Side-chain swaps in a minibinder against a RelE/StbE family toxin

The target is an mRNA interferase toxin of the RelE/StbE family, from a type II toxin-antitoxin system in Acidobacteriota. The site is a mostly helical surface where nonpolar and aromatic side chains lie among charged ones.

Target sequence: MKRIRWAAAAADDLEAIHDYLQKHYPASTKSTIHRLYDAARSLRRMPYRGRTGVTEGTRELVLAPLPYIIVYAVEQDVIHVFRVLHAAQDWQ

The starting design, an 86-residue minibinder: MKEEELIEEIEDLKYNIIDLMDQLEARLGKESFRKHKEKYKSYKEEFEEVIENFSPENIKEAIKKLEDIFTKLFLLFLKILRESSQ

Modelled complex:
């Protein structure tokens, strides 16, 4: 079973997402954070479920309908999560 | 069924909390974890109490408590990750 390693940038991304959700969508923050974690965790069993990423050697797990993308790479015994990005949004 | 869906949600939360605790416990000997040890123990005790005491009558309340515990543990984990990257 592969391990998951979270880059510092991914930890920063996740904290920012939490703070944003808590401020703007407090009722759904906890369930959304759990769904993000669960999706990342699924990569241990299904490391290639994400699409090939824009950067060579990376993959992207799209979390529709949630507006998030997990950017990661698969190595021999490790899933490296580099970023958790907000999907492109409208100019509102 | 509603009850069946709620039980699945409890199991998902339980499984992910246990996984997160395993990751935190792998760091128990690290300096970055040491100053957070008592907070971690408190969250773990909250989790164990909820799991041992929930019933069909309070299952929705238990889910809310588990979501809260998961979020506390997750934020703690992220803090430890950032501190260990210094």

Binder helix 1 meets target His34, Tyr37, Asp38, Arg41 and Arg44, while helix 3 runs from target Lys30 and Ile33 across Leu14 to Trp6, Asp12 and Glu15. All structures and binding effects here are computed, not measured in a laboratory. Each variant is made from, and compared with, the best design so far, called the template.

Carrying L20I, the binder forms a predicted interaction that about matches that of the starting design. Leucine and isoleucine at this helix 1 position both rest against target Tyr37, which suggests that either shape serves. Binder Phe74 also picks up target Trp6, and binder Arg82 picks up target Ala11, but the template keeps Leu20.

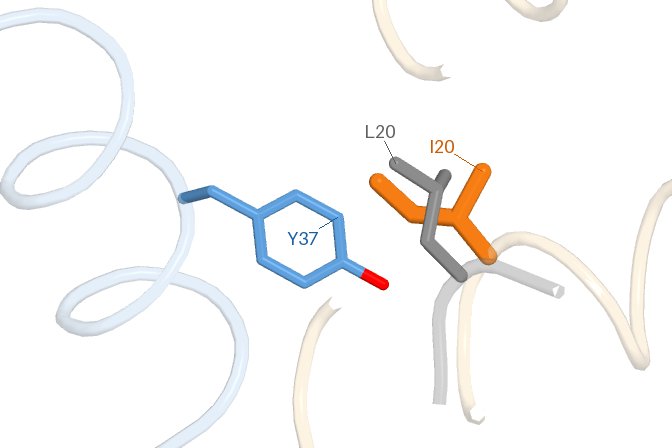
L20I beside target Tyr37, with the old side chain in gray, the new one in orange and the target in blue. Only one of the repeated predictions is pictured each time, with dashes for its possible hydrogen bonds; the description keeps to bonds found in a majority of the models.

The D68Y variant's modelled grip on the target is looser than before. Asp68, on binder helix 3, lies against target Lys30 and forms a salt bridge with it. Tyrosine still touches the lysine but has no negative charge, so the lost pairing is the likely cost. Asp68 stays.

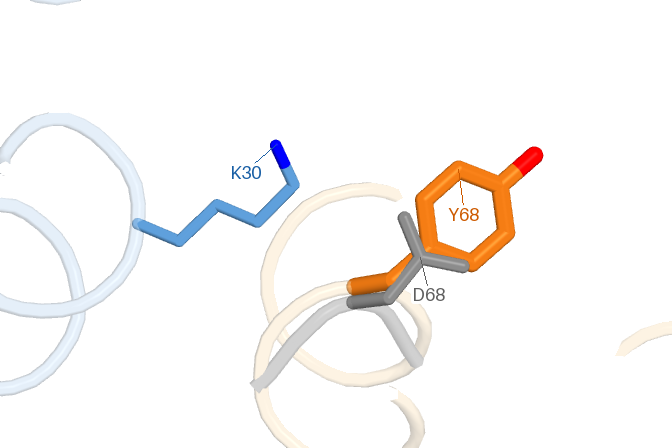
D68Y with target Lys30.

F70P is predicted to make the design a far looser binder than the template. Phe70, on helix 3, nestles against target Ile33, His34 and Tyr37, whereas the proline variant cannot be placed on the target with confidence. Proline removes the aromatic ring and lacks the backbone NH that a helix needs for hydrogen bonding, so both packing and helix shape may suffer. The swap is dropped.

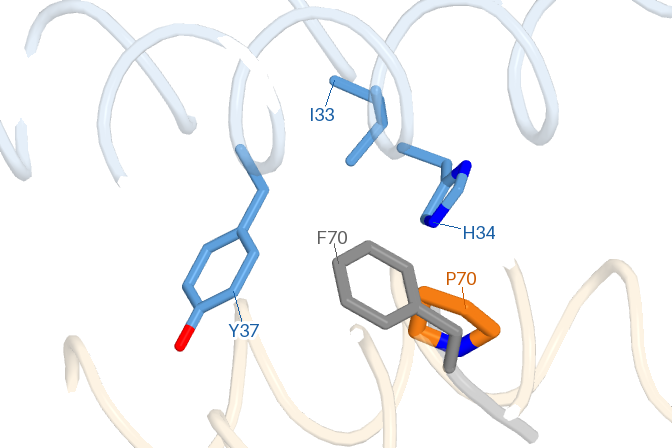
F70P laid onto the earlier design's pose, with target Ile33, His34 and Tyr37.

With L81V, predicted binding goes up. Near the end of binder helix 3, Leu81 contacts target Trp6 and Ala11, while the shorter valine keeps only Ala11 in this model. A smaller side chain may let the helix settle more comfortably, though the contacts alone do not explain the gain. This variant becomes the template.

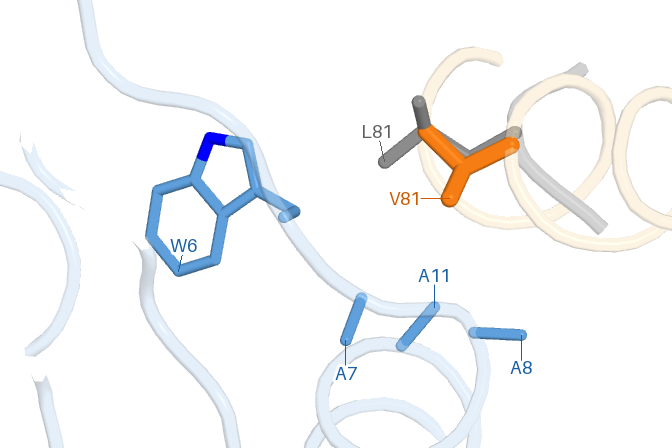
L81V with target Trp6, Ala7, Ala8 and Ala11.

Carrying L13I and Q23D together, the binder is expected to hold the target about as well as the template does. Both sit on helix 1. Isoleucine keeps the contact with target His34, while the short aspartate loses Gln23's hydrogen bond to target Tyr37 and only grazes that residue. The bond seems dispensable, unless the swaps offset each other. Neither is kept.

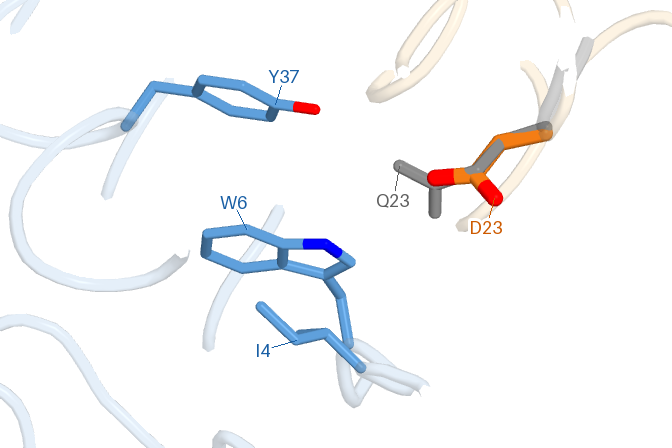
Q23D with target Ile4, Trp6 and Tyr37.

The T71S variant's computed grip is looser than the template's. Threonine and serine at this helix 3 position both touch target Lys30, so no partner is lost. Serine does lack threonine's methyl group, which may fit against the nonpolar stem of the lysine. Thr71 remains.

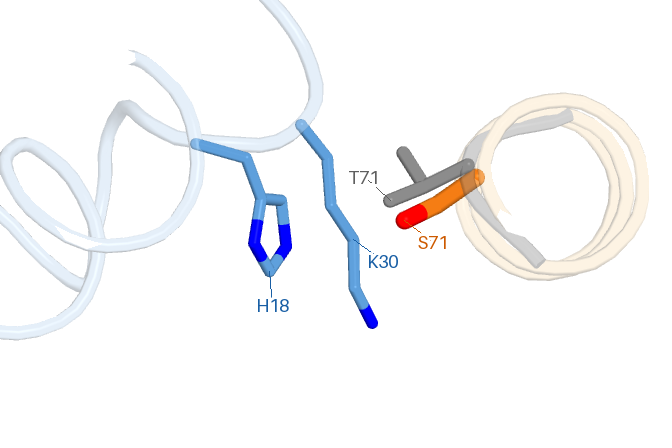
T71S with target His18 and Lys30.

E67Q is predicted to leave the binder neither tighter nor looser. Glu67, on helix 3, leans on target Ser31, while glutamine only brushes target Lys30 and Ser31. Elsewhere, binder Tyr15 gains a hydrogen bond to target Arg41. The negative charge at position 67 appears to matter little, and the template is unchanged.

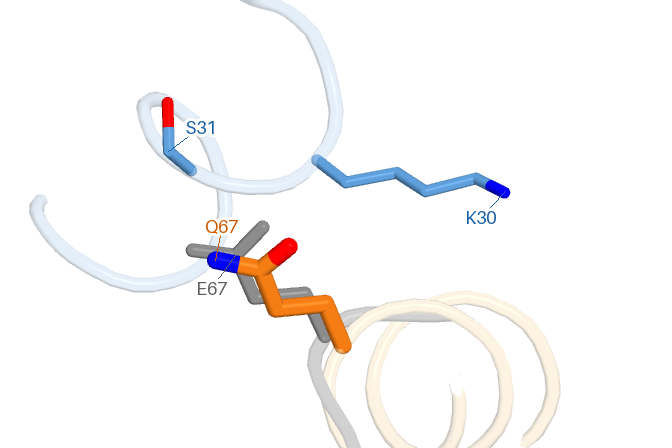
E67Q with target Lys30 and Ser31.

With Y15M, modelled binding stays put. Tyr15, on binder helix 1, lies against target Arg41, which methionine scarcely reaches. Aromatic rings often pair well with arginine, but this pairing apparently adds little. The swap is not taken up.

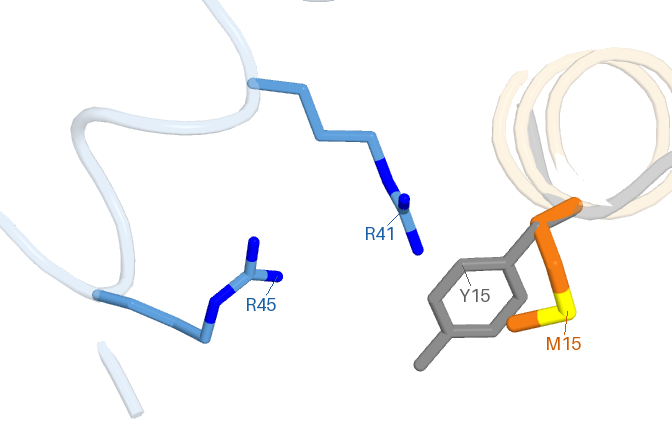
Y15M with target Arg41 and Arg45.

Carrying R82K, the binder forms a predicted interaction that is stronger than the template's. Arg82, near the end of helix 3, forms salt bridges with target Asp12 and Glu15 and sits against target Ala11 and Asp12. Lysine preserves all of this and also lies along Glu15. Its slimmer tip may fit this acidic patch better while supplying the same charge. Lys82 joins Val81 in the template.

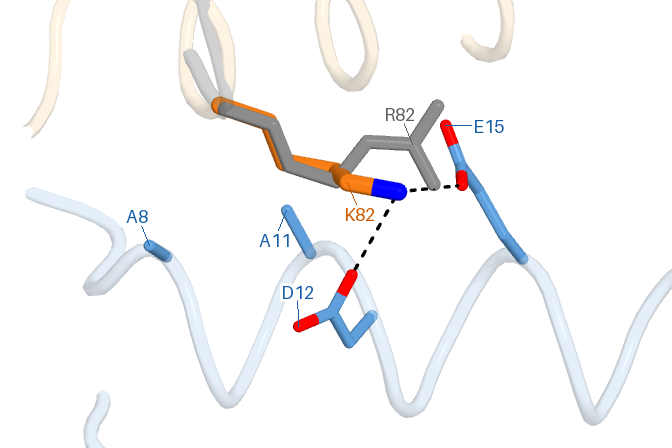
R82K with target Ala8, Ala11, Asp12 and Glu15.

The L13F variant's expected grip is no tighter or looser than before. On binder helix 1, phenylalanine meets target His34 just as leucine does, and the larger ring finds no new partner. Binder Glu67 gains contact with target Lys30, without evident benefit. Leu13 stays.

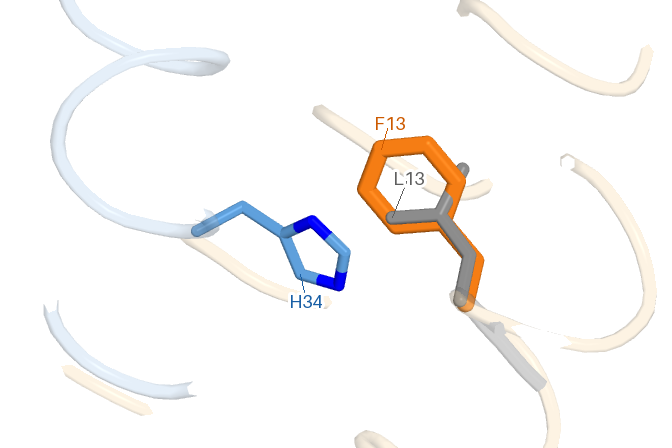
L13F with target His34.

F54I leaves the design, by prediction, about as tight a binder as the template. Position 54 lies in a binder loop, where neither side chain makes lasting contact with the target, which probably accounts for the indifference. Phe54 is retained.

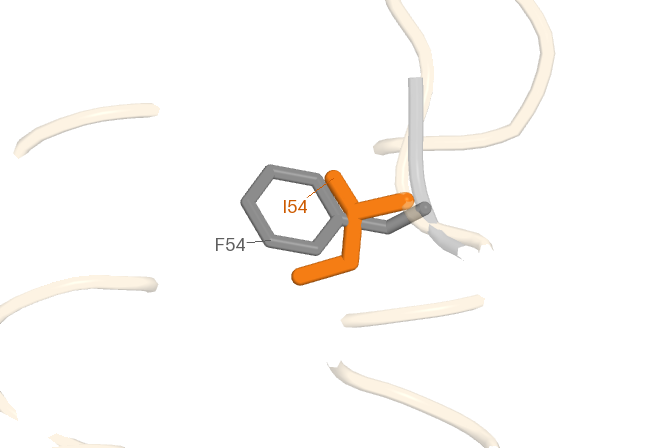
F54I, with no target residue close enough to be drawn.

With D12N and E67L together, computed binding goes up. On binder helix 1, Asp12 only skims target His34, whereas Asn12 hydrogen bonds to target Asp38. An amide can donate a hydrogen bond to a carboxylate that another aspartate would repel. On helix 3, Glu67 hardly reaches target Lys30 and Ser31 in the current template, but Leu67 settles against both and against target His34.

Since glutamine at position 67 makes little difference, any benefit from leucine may come from nonpolar packing more than from removing charge. Neither swap is tested alone, however, so the credit belongs to the pair. Both enter the template.

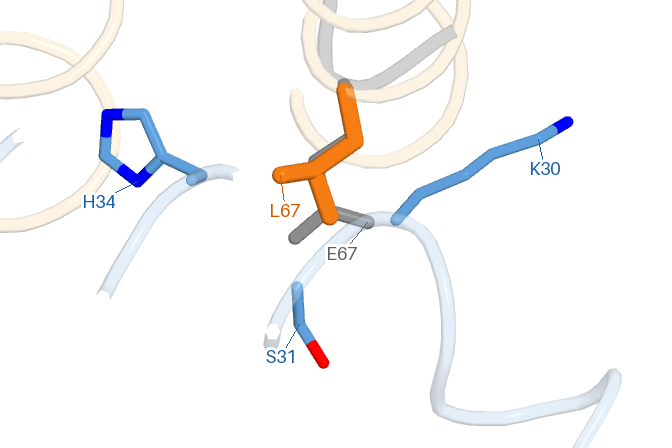
E67L with target Lys30, Ser31 and His34.

Carrying Q23E, the binder forms a modelled interaction on a par with the new template's. Glutamate on helix 1 gives up Gln23's hydrogen bond to target Tyr37 and finds no stable partner on the target. As with aspartate earlier, the bond seems to be worth little. Gln23 stays.

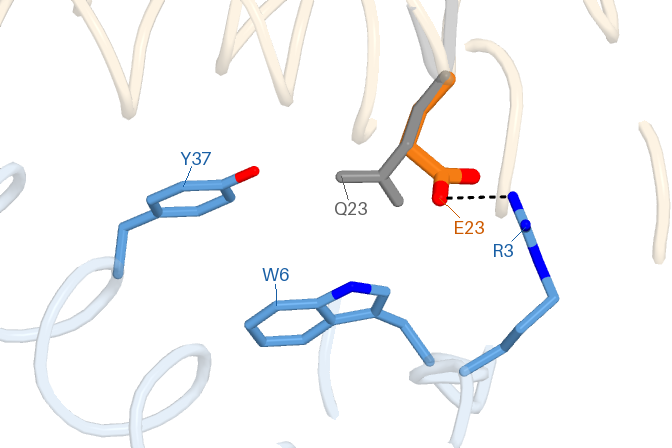
Q23E with target Arg3, Trp6 and Tyr37.

With L13I on its own, the predicted grip is much the same as before. Isoleucine takes over leucine's contact between helix 1 and target His34. Together with the phenylalanine result, this suggests that the position accepts a range of bulky nonpolar side chains. The template keeps leucine.

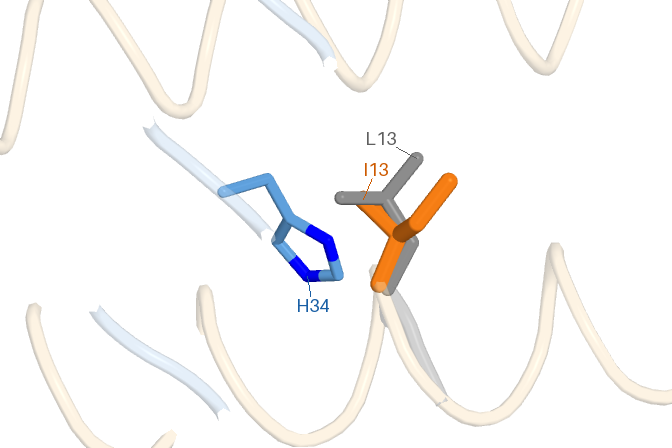
L13I with target His34.

D19A and E45A together are expected to make the binder neither tighter nor looser. Asp19, on helix 1, hydrogen bonds to target Tyr37 and forms a salt bridge with target Arg44. Alanine loses both and only grazes target Tyr37 and Arg41, and binder Tyr15 also comes away from Arg41. Position 45, on helix 2, has no lasting target contact before or after.

Polar contacts can be worth little when water makes an equally good partner. That may apply here, although compensation by E45A cannot be excluded. Neither swap is carried forward.

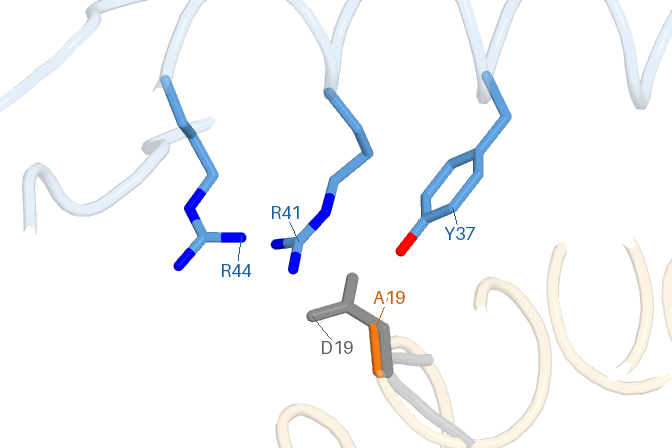
D19A with target Tyr37, Arg41 and Arg44.

With R34K, predicted binding holds level. Neither arginine nor lysine at this position on binder helix 2 engages the target in a sustained way, and the charge is conserved, so the interface presumably feels little change. Arg34 stays.

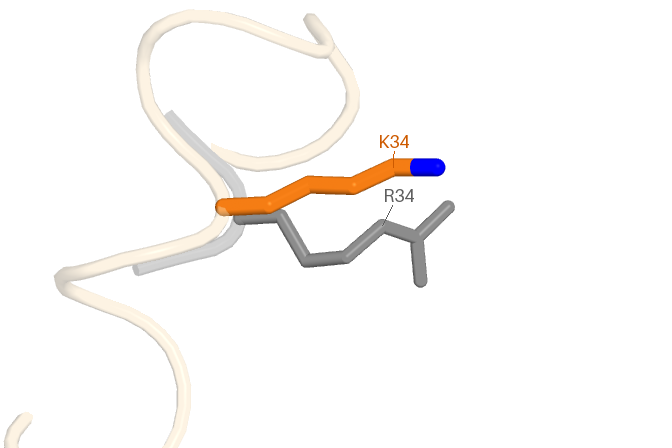
R34K, with no target residue near enough to be drawn.

The best design overall carries D12N, E67L, L81V and R82K. It is predicted to bind far better than the starting design, and its interface is modelled with confidence.

Final sequence: MKEEELIEEIENLKYNIIDLMDQLEARLGKESFRKHKEKYKSYKEEFEEVIENFSPENIKEAIKKLLDIFTKLFLLFLKIVKESSQ

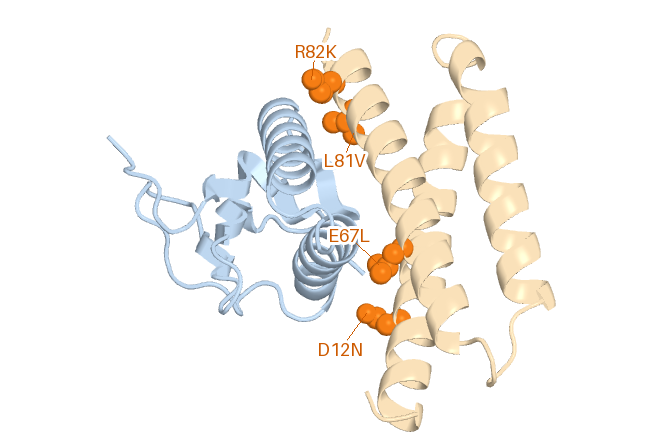
The whole final complex, with the target in pale blue, the binder in pale orange and the side chains that differ from the start as orange spheres.

The predictions favor an unbroken helix 3 that presents a nonpolar face to this target. Binder Phe70 covers target Ile33, His34 and Tyr37. Binder Phe74, Leu75, Phe77 and Leu78 extend that face toward target Leu14, His18 and Trp6, although no swap tests them. At binder position 81, compact valine is preferred to leucine, and in the final model it touches target Trp6 as well as Ala11.

Around that face, the predictions favor complementary charge and close fit: binder Asp68 and Thr71 at target Lys30, and lysine over arginine at binder position 82, facing target Asp12 and Glu15. They also favor, as a pair, a neutral hydrogen bond donor at binder position 12 for target Asp38 and leucine at position 67 for target Lys30, Ser31 and His34.

The swaps to avoid, by these predictions, are proline at binder position 70, tyrosine in place of the acid at 68, and serine in place of threonine at 71. Binder positions 13, 15, 19, 20 and 23 tolerate the swaps tried without gaining from them, as do positions 34, 45 and 54 away from the interface.